The target is a pyridoxamine 5'-phosphate oxidase family protein from Nitrososphaeria.

Target sequence: MVFDFSFEELNFIVNNECCRLATTSFRNKPHVVPVCYIFVDGCFFISTDYNTKKLKDITNNPFVSLVVDEYVPQNHKGIVVCGDVEIIGRGESFTNIYTRFFNKFDWVRKDPWTEGQAPFLKINPYSKVSWGLKN

Starting nanobody, numbered sequentially along the chain: QVQLQESGGGLVQAGGSLRLSCKASGITVSSVIDTWYRQAPGKERELVALIRPDGSTTTVDSVKGRFTISRDNVQNTVYLEMNNLKPEDTAVYYCNAHDPSDPEPYWGQGTQVTVSS

A model of the two together, with the target as the first chain:
Amino acid sequence: MVFDFSFEELNFIVNNECCRLATTSFRNKPHVVPVCYIFVDGCFFISTDYNTKKLKDITNNPFVSLVVDEYVPQNHKGIVVCGDVEIIGRGESFTNIYTRFFNKFDWVRKDPWTEGQAPFLKINPYSKVSWGLKN
Amino acid sequence: QVQLQESGGGLVQAGGSLRLSCKASGITVSSVIDTWYRQAPGKERELVALIRPDGSTTTVDSVKGRFTISRDNVQNTVYLEMNNLKPEDTAVYYCNAHDPSDPEPYWGQGTQVTVSS
Repeated sequence: MVFDFSFEELNFIVNNECCRLATTSFRNKPHVVPVCYIFVDGCFFISTDYNTKKLKDITNNPFVSLVVDEYVPQNHKGIVVCGDVEIIGRGESFTNIYTRFFNKFDWVRKDPWTEGQAPFLKINPYSKVSWGLKN
Repeated sequence: QVQLQESGGGLVQAGGSLRLSCKASGITVSSVIDTWYRQAPGKERELVALIRPDGSTTTVDSVKGRFTISRDNVQNTVYLEMNNLKPEDTAVYYCNAHDPSDPEPYWGQGTQVTVSS
């Protein structure tokens, strides 16, 4: 069956801008970093640089995990998402996603880039676990 | 018991074509993420292409336009169609099945592709 998020999960994802992205190397070494994302058409999009540990990991192992959470004592909520990653470095897909980042984030407008300088990661979800989102 | 068996490798001249097959048993190829990887001598294994249960695909830029992943749900088989082969495509090609409900992925034994100039 088709993978879907609940209404509450979608609201949580679109109302947050940051997650922790976990990747693994070919030698099973984990790496986790904070990243900004947008959520478009059921996928997470993340900007990154070509010479990063996370990009090297993804070249060997496209499967990743991320968590979006809001931690307040006694009101912790979050969602863990696993997915596979496509690298978007050029073309119409790059331009479309870049425009969305440019429109959404002031830091993009203040330090713009072009094809070849930094790719986007497109994360296609295949599993999720959430908590604290049903109110 | 899950088994993946690759076939269709061999020696081919540059510019030629091959189709790799990955016959699965013990899993249904349309319910998992099926992936082709390759490993050239002295290099780390790298992603080539994957196909998701919904039929959407990802193909890495270095082979985009030349390689196509597909599957036949009736034959329970995943394919990698390789066209316009280049010497840098020389590698052992592995199929892999990633079942979201299973903590371990399944691997085939690999099939050698050698592209002569």

All structures and binding effects here are computed predictions that experiments would have to confirm.

## Trial 1: I33V+R52Y+P100W

In the starting binder, I33 in CDR1 rests against target F63 and Y126, and P100 in CDR3 also meets Y126. R52 in CDR2 forms a salt bridge with target D84 and touches N124. Predicted binding is greatly reduced, so the start remains the current lead. The variant has no reliable placement on the target. Losing the arginine's charge is a plausible cause, though both nonpolar contacts change too.

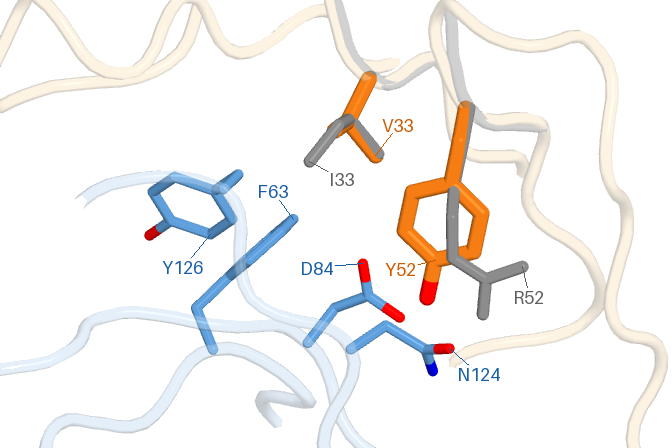
R52Y and I33V overlaid on the earlier pose, with old side chains gray, new ones orange, and target F63, D84, N124 and Y126 blue. In every panel, a dashed line is a polar contact in that particular model; the text follows the consensus of the predictions, so the two can differ.

## Trial 2: V32T+P53V+P103H

These binder positions lie in CDR1, CDR2 and CDR3 respectively, and none touches the target consistently. The variant ranks better and becomes the current lead. The new side chains make no lasting contacts either, but binder R52 gains a salt bridge to target E86, while framework E44 loses one to target R27. Replacing two prolines may let the loops settle differently, although no single change can be credited.

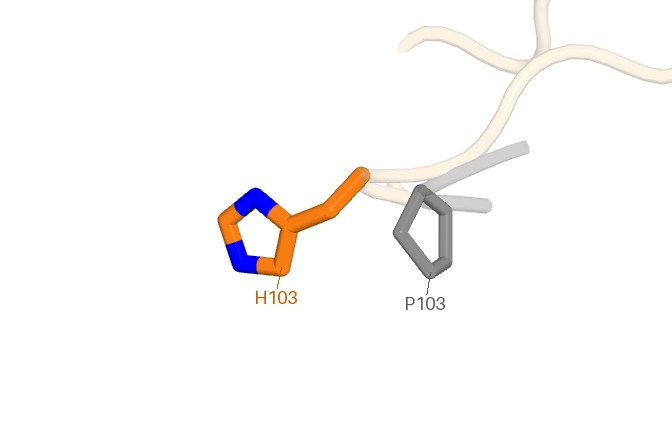
P103H, with no target residue near enough to be drawn.

## Trial 3: L50K+T57Y+N96F

In CDR2, L50 lies against target D84 and T57 grazes target E86, while N96 in CDR3 just reaches target F63. The combination is predicted to be severely damaging and is dropped. No dependable binding mode emerges. Lysine might seem a natural partner for D84, but burying its charge in place of leucine could cost more than a salt bridge returns.

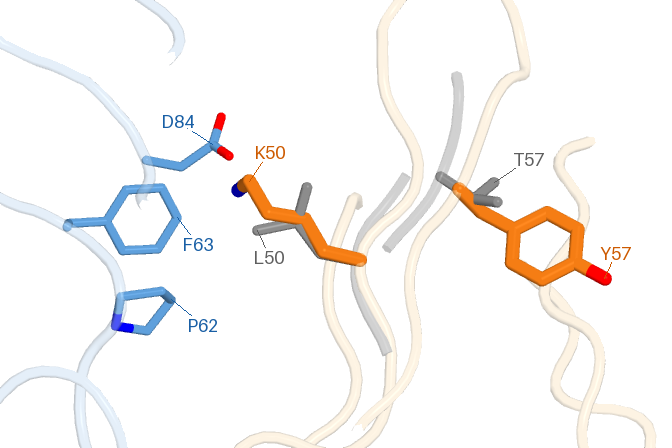
L50K and T57Y overlaid on the earlier pose, beside target P62, F63 and D84.

## Trial 4: D54I+N96R+P100E

Binder D54 in CDR2 has no regular partner, N96 brushes target F63, and P100 sits against target Y126. This variant ranks far worse than the current lead and cannot be placed with confidence. Two new charges beside aromatic rings may be poorly accommodated, and losing proline could also loosen CDR3.

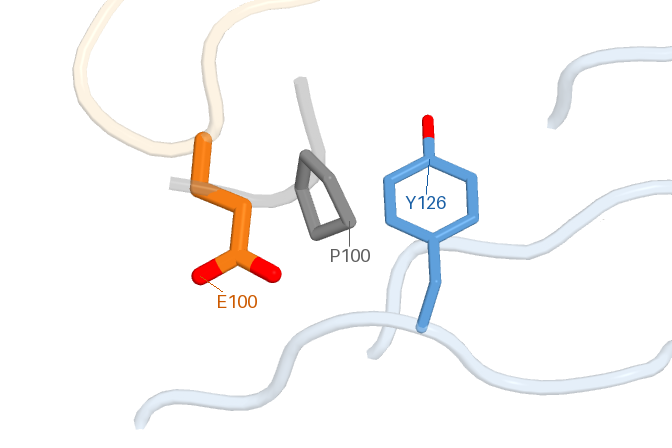
P100E beside target Y126.

## Trial 5: R52K+T58N+N96F

Binder R52 bridges target D84 and E86 and touches N124. T58, also in CDR2, hydrogen-bonds to target E86, and N96 lightly contacts target F63. The changes are expected to reduce affinity sharply and are not kept. The modelled orientation is uncertain. Lysine preserves the charge but lacks arginine's broad guanidinium group, which may be needed to span both acids. N96F, shared with trial 3, is another suspect.

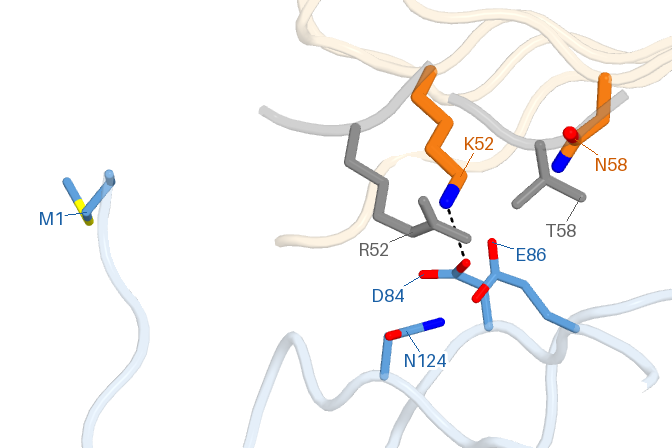
R52K and T58N with target M1, D84, E86 and N124.

## Trial 6: S31R+H98L+P105Q

H98 in CDR3 contacts target F63 and Y126 and hydrogen-bonds to the latter. S31 in CDR1 and P105 in CDR3 have no stable contacts. Predicted binding is improved, making this the current lead. L98 meets both rings without the hydrogen bond, Q105 adds a contact with target F63, and R31 stays free. Leucine may suit this aromatic patch better than polar histidine, but the gain could also come from Q105.

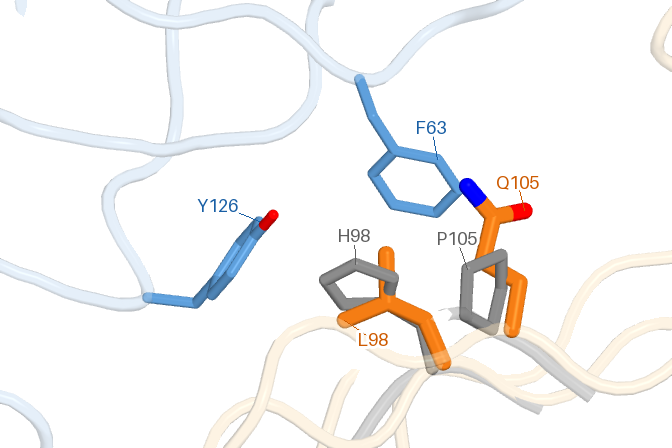
H98L and P105Q with target F63 and Y126.

## Trial 7: T28S+L98K+S101K

Binder L98 leans on target F63 and Y126, whereas T28 in CDR1 and S101 in CDR3 hold no persistent contact. The result ranks far below the current lead. The binder shifts, and none of the new residues engages steadily. R52 loses its packing against target D84, as does Q105 against target F63. A charge on the aromatic patch is the likeliest cause.

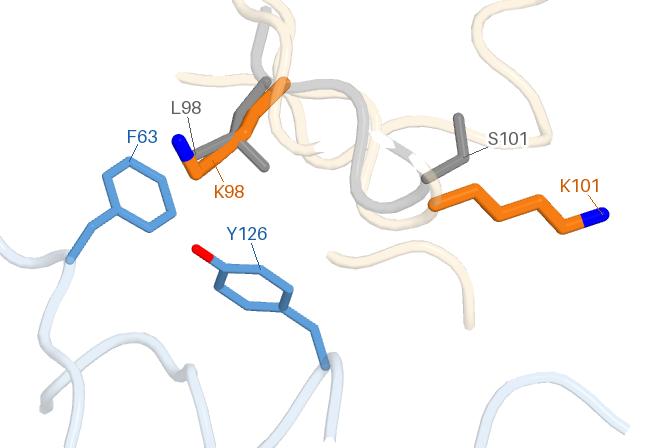
L98K and S101K with target F63 and Y126.

## Trial 8: L98Y+P100V+Q105W

All three CDR3 residues face the target's aromatic pair: L98 touches both rings, P100 touches Y126, and Q105 touches F63. Predicted binding is much reduced, and the current lead stands. Each replacement keeps the same partners, but binder H103 loses a contact it has in the lead with target C82. The larger rings may crowd the loop out of its preferred fit.

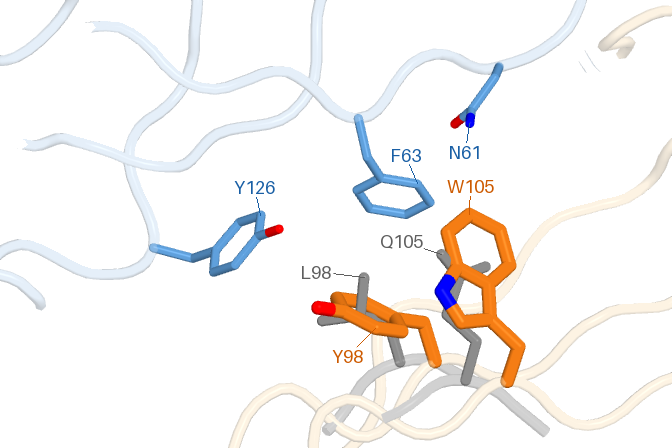
L98Y and Q105W with target N61, F63 and Y126.

## Trial 9: R52N+T58D+L98M

Binder R52 pairs with target D84 and E86, T58 adjoins E86, and L98 covers the aromatic patch. These changes are predicted to be highly damaging and are discarded. No convincing complex forms in the model. Removing a positive charge while adding a negative one probably turns attraction to the target's acids into repulsion.

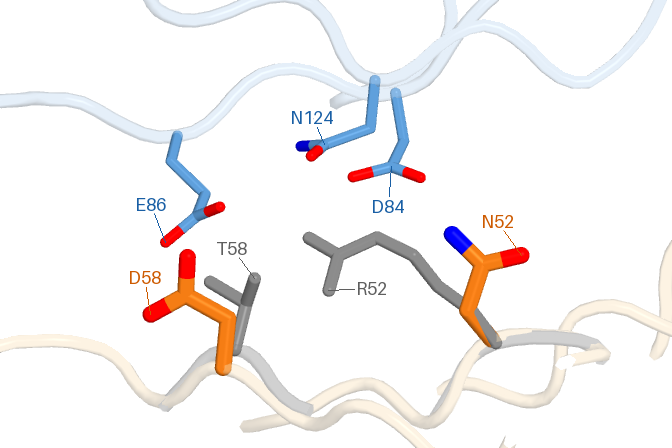
R52N and T58D overlaid on the earlier pose, with target D84, E86 and N124.

## Trial 10: D34L+S101K+D102T

Neither D34 in CDR1 nor S101 and D102 in CDR3 engage the target steadily. The set is predicted to be advantageous and is carried forward as the current lead. The replacements also lack steady partners, so contacts do not explain the gain. A more positive binder may suit the target's acidic patch. The presence of S101K here makes it a less likely culprit in trial 7.

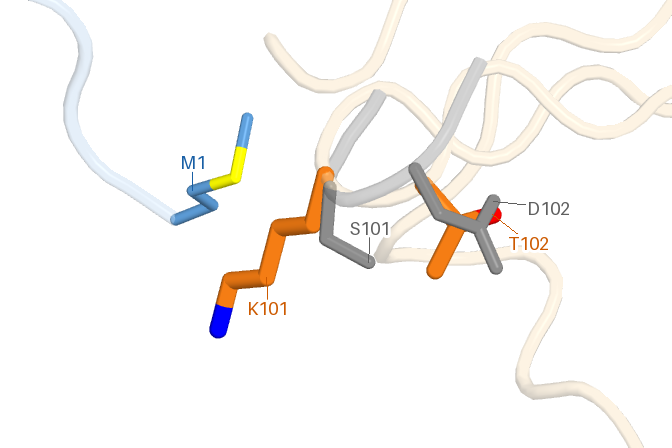
S101K and D102T with target M1.

## Trial 11: L50T+T58K+L98I

Binder L50 contacts target P62 and D84, T58 meets target E86, and L98 sits on target F63 and Y126. A large reduction in affinity is expected, so the current lead is retained. The variant's placement is unresolved. Threonine and isoleucine branch nearer the backbone than leucine and may fit its spaces poorly. Any attraction between K58 and target E86 appears insufficient to compensate.

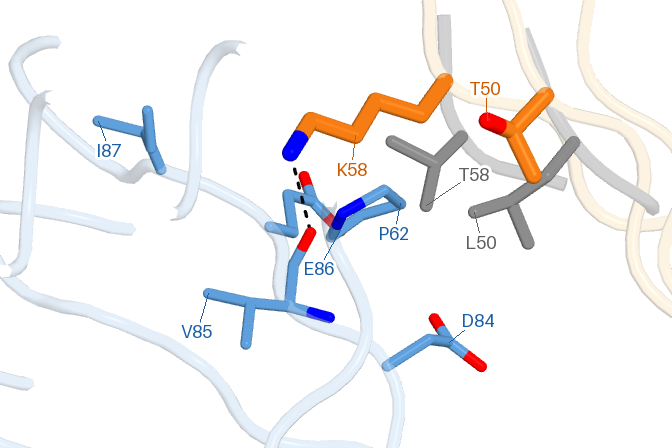
T58K and L50T with target P62, D84, V85, E86 and I87.

## Trial 12: L50I+R52G+L98V

Here binder L50 starts against target P62 and D84, R52 against both acids and N124, and L98 against the aromatic pair. The variant ranks far worse and is set aside, with no trustworthy geometry to inspect. Glycine cannot supply either salt bridge, which could explain the loss and leaves the two milder leucine changes hard to judge.

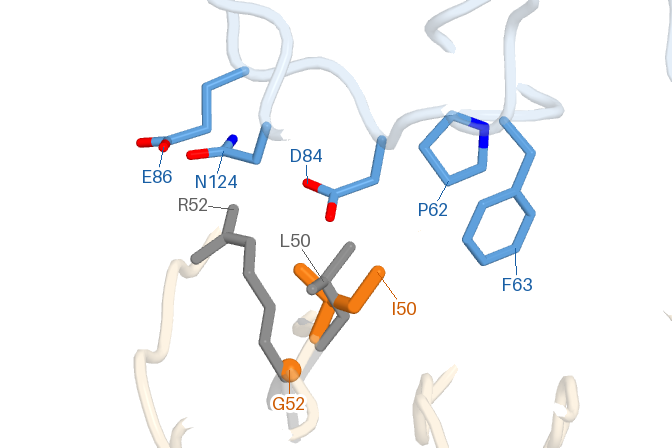
L50I and R52G overlaid on the earlier pose, with target P62, F63, D84, E86 and N124.

## Trial 13: T32S+L34N+H103E

H103 in CDR3 touches target C82 and hydrogen-bonds to target S127, while T32 and L34 in CDR1 lack consistent partners. Predicted binding is essentially unchanged, and the current lead stays. E103 keeps the hydrogen bond and lies against target Y126 instead of C82, and binder L50 gains contact with target F63. These positions seem permissive, perhaps because either polar residue at 103 can reach the serine.

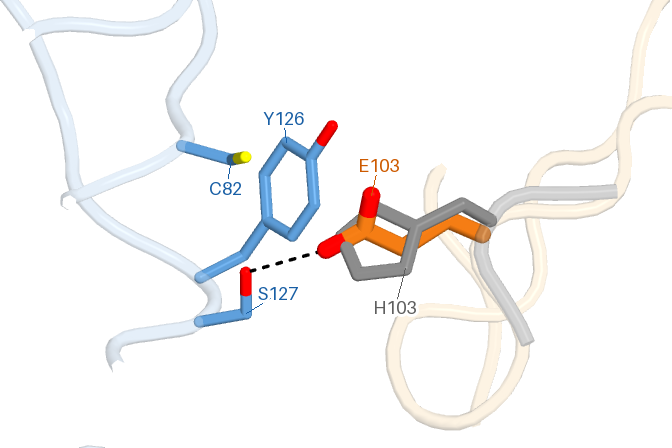
H103E with target C82, Y126 and S127.

## Trial 14: T35R+R52L+L98V

T35 in CDR1 skims target F63, R52 holds the two salt bridges, and L98 contacts target F63 and Y126. Predicted binding falls far below that of the current lead, and no clear binding mode is found. Leucine at 52 probably leaves the target's acids uncompensated, and an arginine at 35, near the aromatic patch, seems unable to substitute.

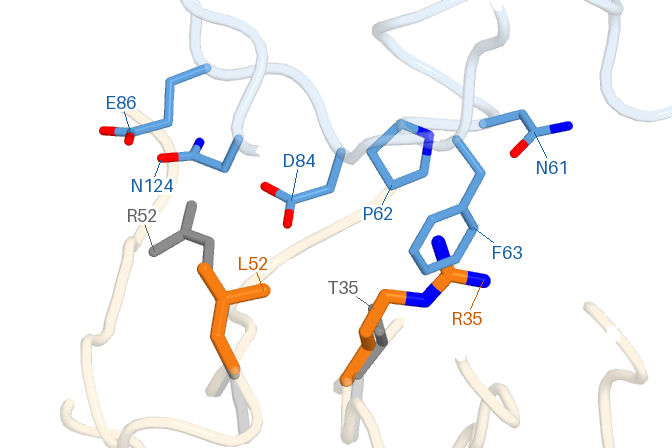
R52L and T35R overlaid on the earlier pose, with target residues including F63, D84 and E86.

## Trial 15: T28S+S56T+L98K

Of these binder residues, only L98 has steady partners, target F63 and Y126; T28 in CDR1 and S56 in CDR2 have none. The changes are expected to reduce affinity greatly and are not adopted. This time K98 stays against both rings, and binder L50 also reaches F63. Partly burying the lysine's charge probably outweighs those contacts. Trial 7 agrees, although both variants also carry the mild T28S change.

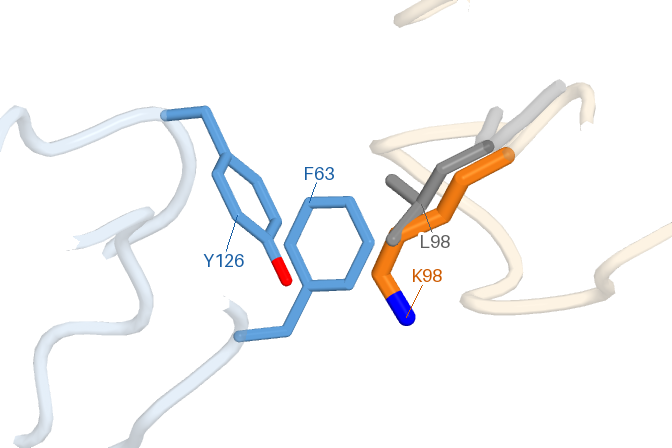
L98K with target F63 and Y126.

## Trial 16: R52T+L98F+P100L

Binder R52 spans target D84 and E86, L98 meets both aromatic rings, and P100 rests on target Y126. Against the current lead, the variant ranks far worse. Its position on the target is uncertain. Short, neutral threonine cannot reproduce the salt bridges, and the bulkier CDR3 residues may add strain.

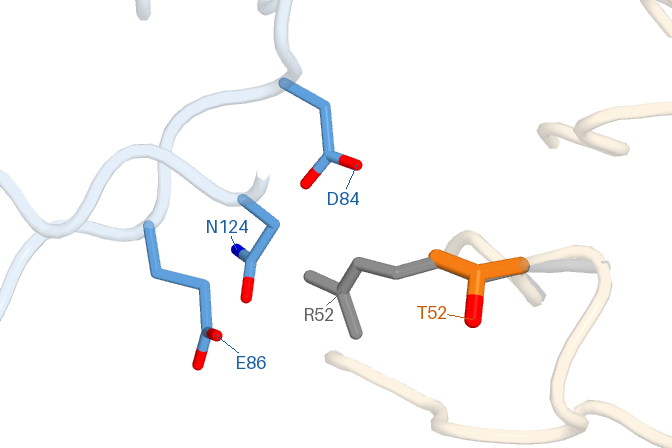
R52T overlaid on the earlier pose, with target D84, E86 and N124.

## Trial 17: I33P+L50K+R52V

Binder I33 contacts target F63 and Y126, L50 contacts target P62 and D84, and R52 pairs with both acids. The combination is predicted to be very damaging and is left behind. The model settles on no reliable complex. Lysine at 50 apparently cannot stand in for arginine at 52, and proline may also distort CDR1.

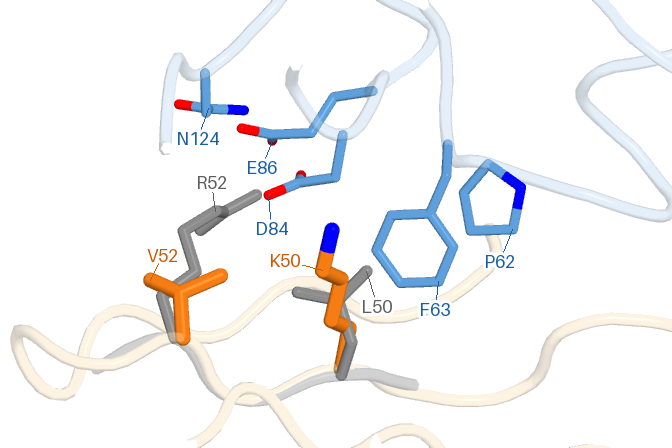
R52V and L50K overlaid on the earlier pose, with target P62, F63, D84, E86 and N124.

## Trial 18: T32S+V53P+L98F

Binder T32 has no lasting contact, V53 grazes target M1, and L98 lies on target F63 and Y126. Predicted binding is strongly reduced, so the current lead holds. F98 touches both rings, P53 has no steady partner, and binder H103 gains contact with target Y126. The contacts offer little explanation. Since T32S is tolerated in the trial 13 prediction, phenylalanine's bulk or the restored proline's rigidity is the likelier cause.

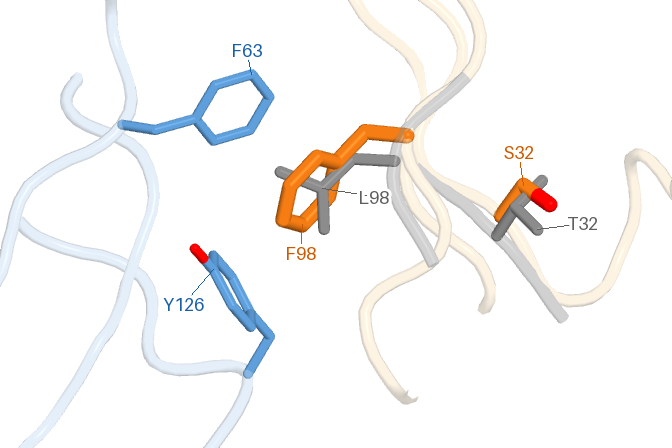
L98F and T32S with target F63 and Y126.

## What the predictions favor

The best design comes from trial 10 and combines V32T+P53V+P103H, S31R+H98L+P105Q and D34L+S101K+D102T. It ranks far better than the start, and its interface is predicted with moderate confidence.

Final sequence: QVQLQESGGGLVQAGGSLRLSCKASGITVSRTILTWYRQAPGKERELVALIRVDGSTTTVDSVKGRFTISRDNVQNTVYLEMNNLKPEDTAVYYCNALDPKTHEQYWGQGTQVTVSS

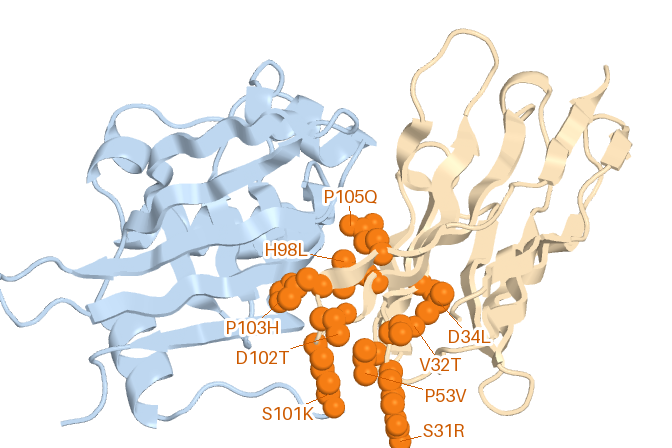
The final complex, with the target pale blue, the binder pale orange and side chains that differ from the start as orange spheres.

Because changes come in threes, preferences at single positions are inferences. At target D84 and E86, the predictions favor arginine at binder position 52, flanked by L50 and T58. Every variant that replaces R52 ranks far worse, even with lysine.

At target F63 and Y126, they favor modest nonpolar side chains: binder I33, L98 and P100. Polar residues suit the rim, with Q105 against target F63 and histidine or glutamate at 103 hydrogen-bonding to target S127. The framework, untested here, also contributes: Y37, R45 and W107 contact target F26, Y37 and L47 meet target P62, and R45 and L47 make backbone hydrogen bonds to target N60 and T59 respectively.

Predicted gains come mostly with changes at loop positions that have no steady contact beforehand. The predictions favor exploring there while keeping R52, and avoiding lysine at 50, an acid at 58, and charged or bulky aromatic side chains at 98.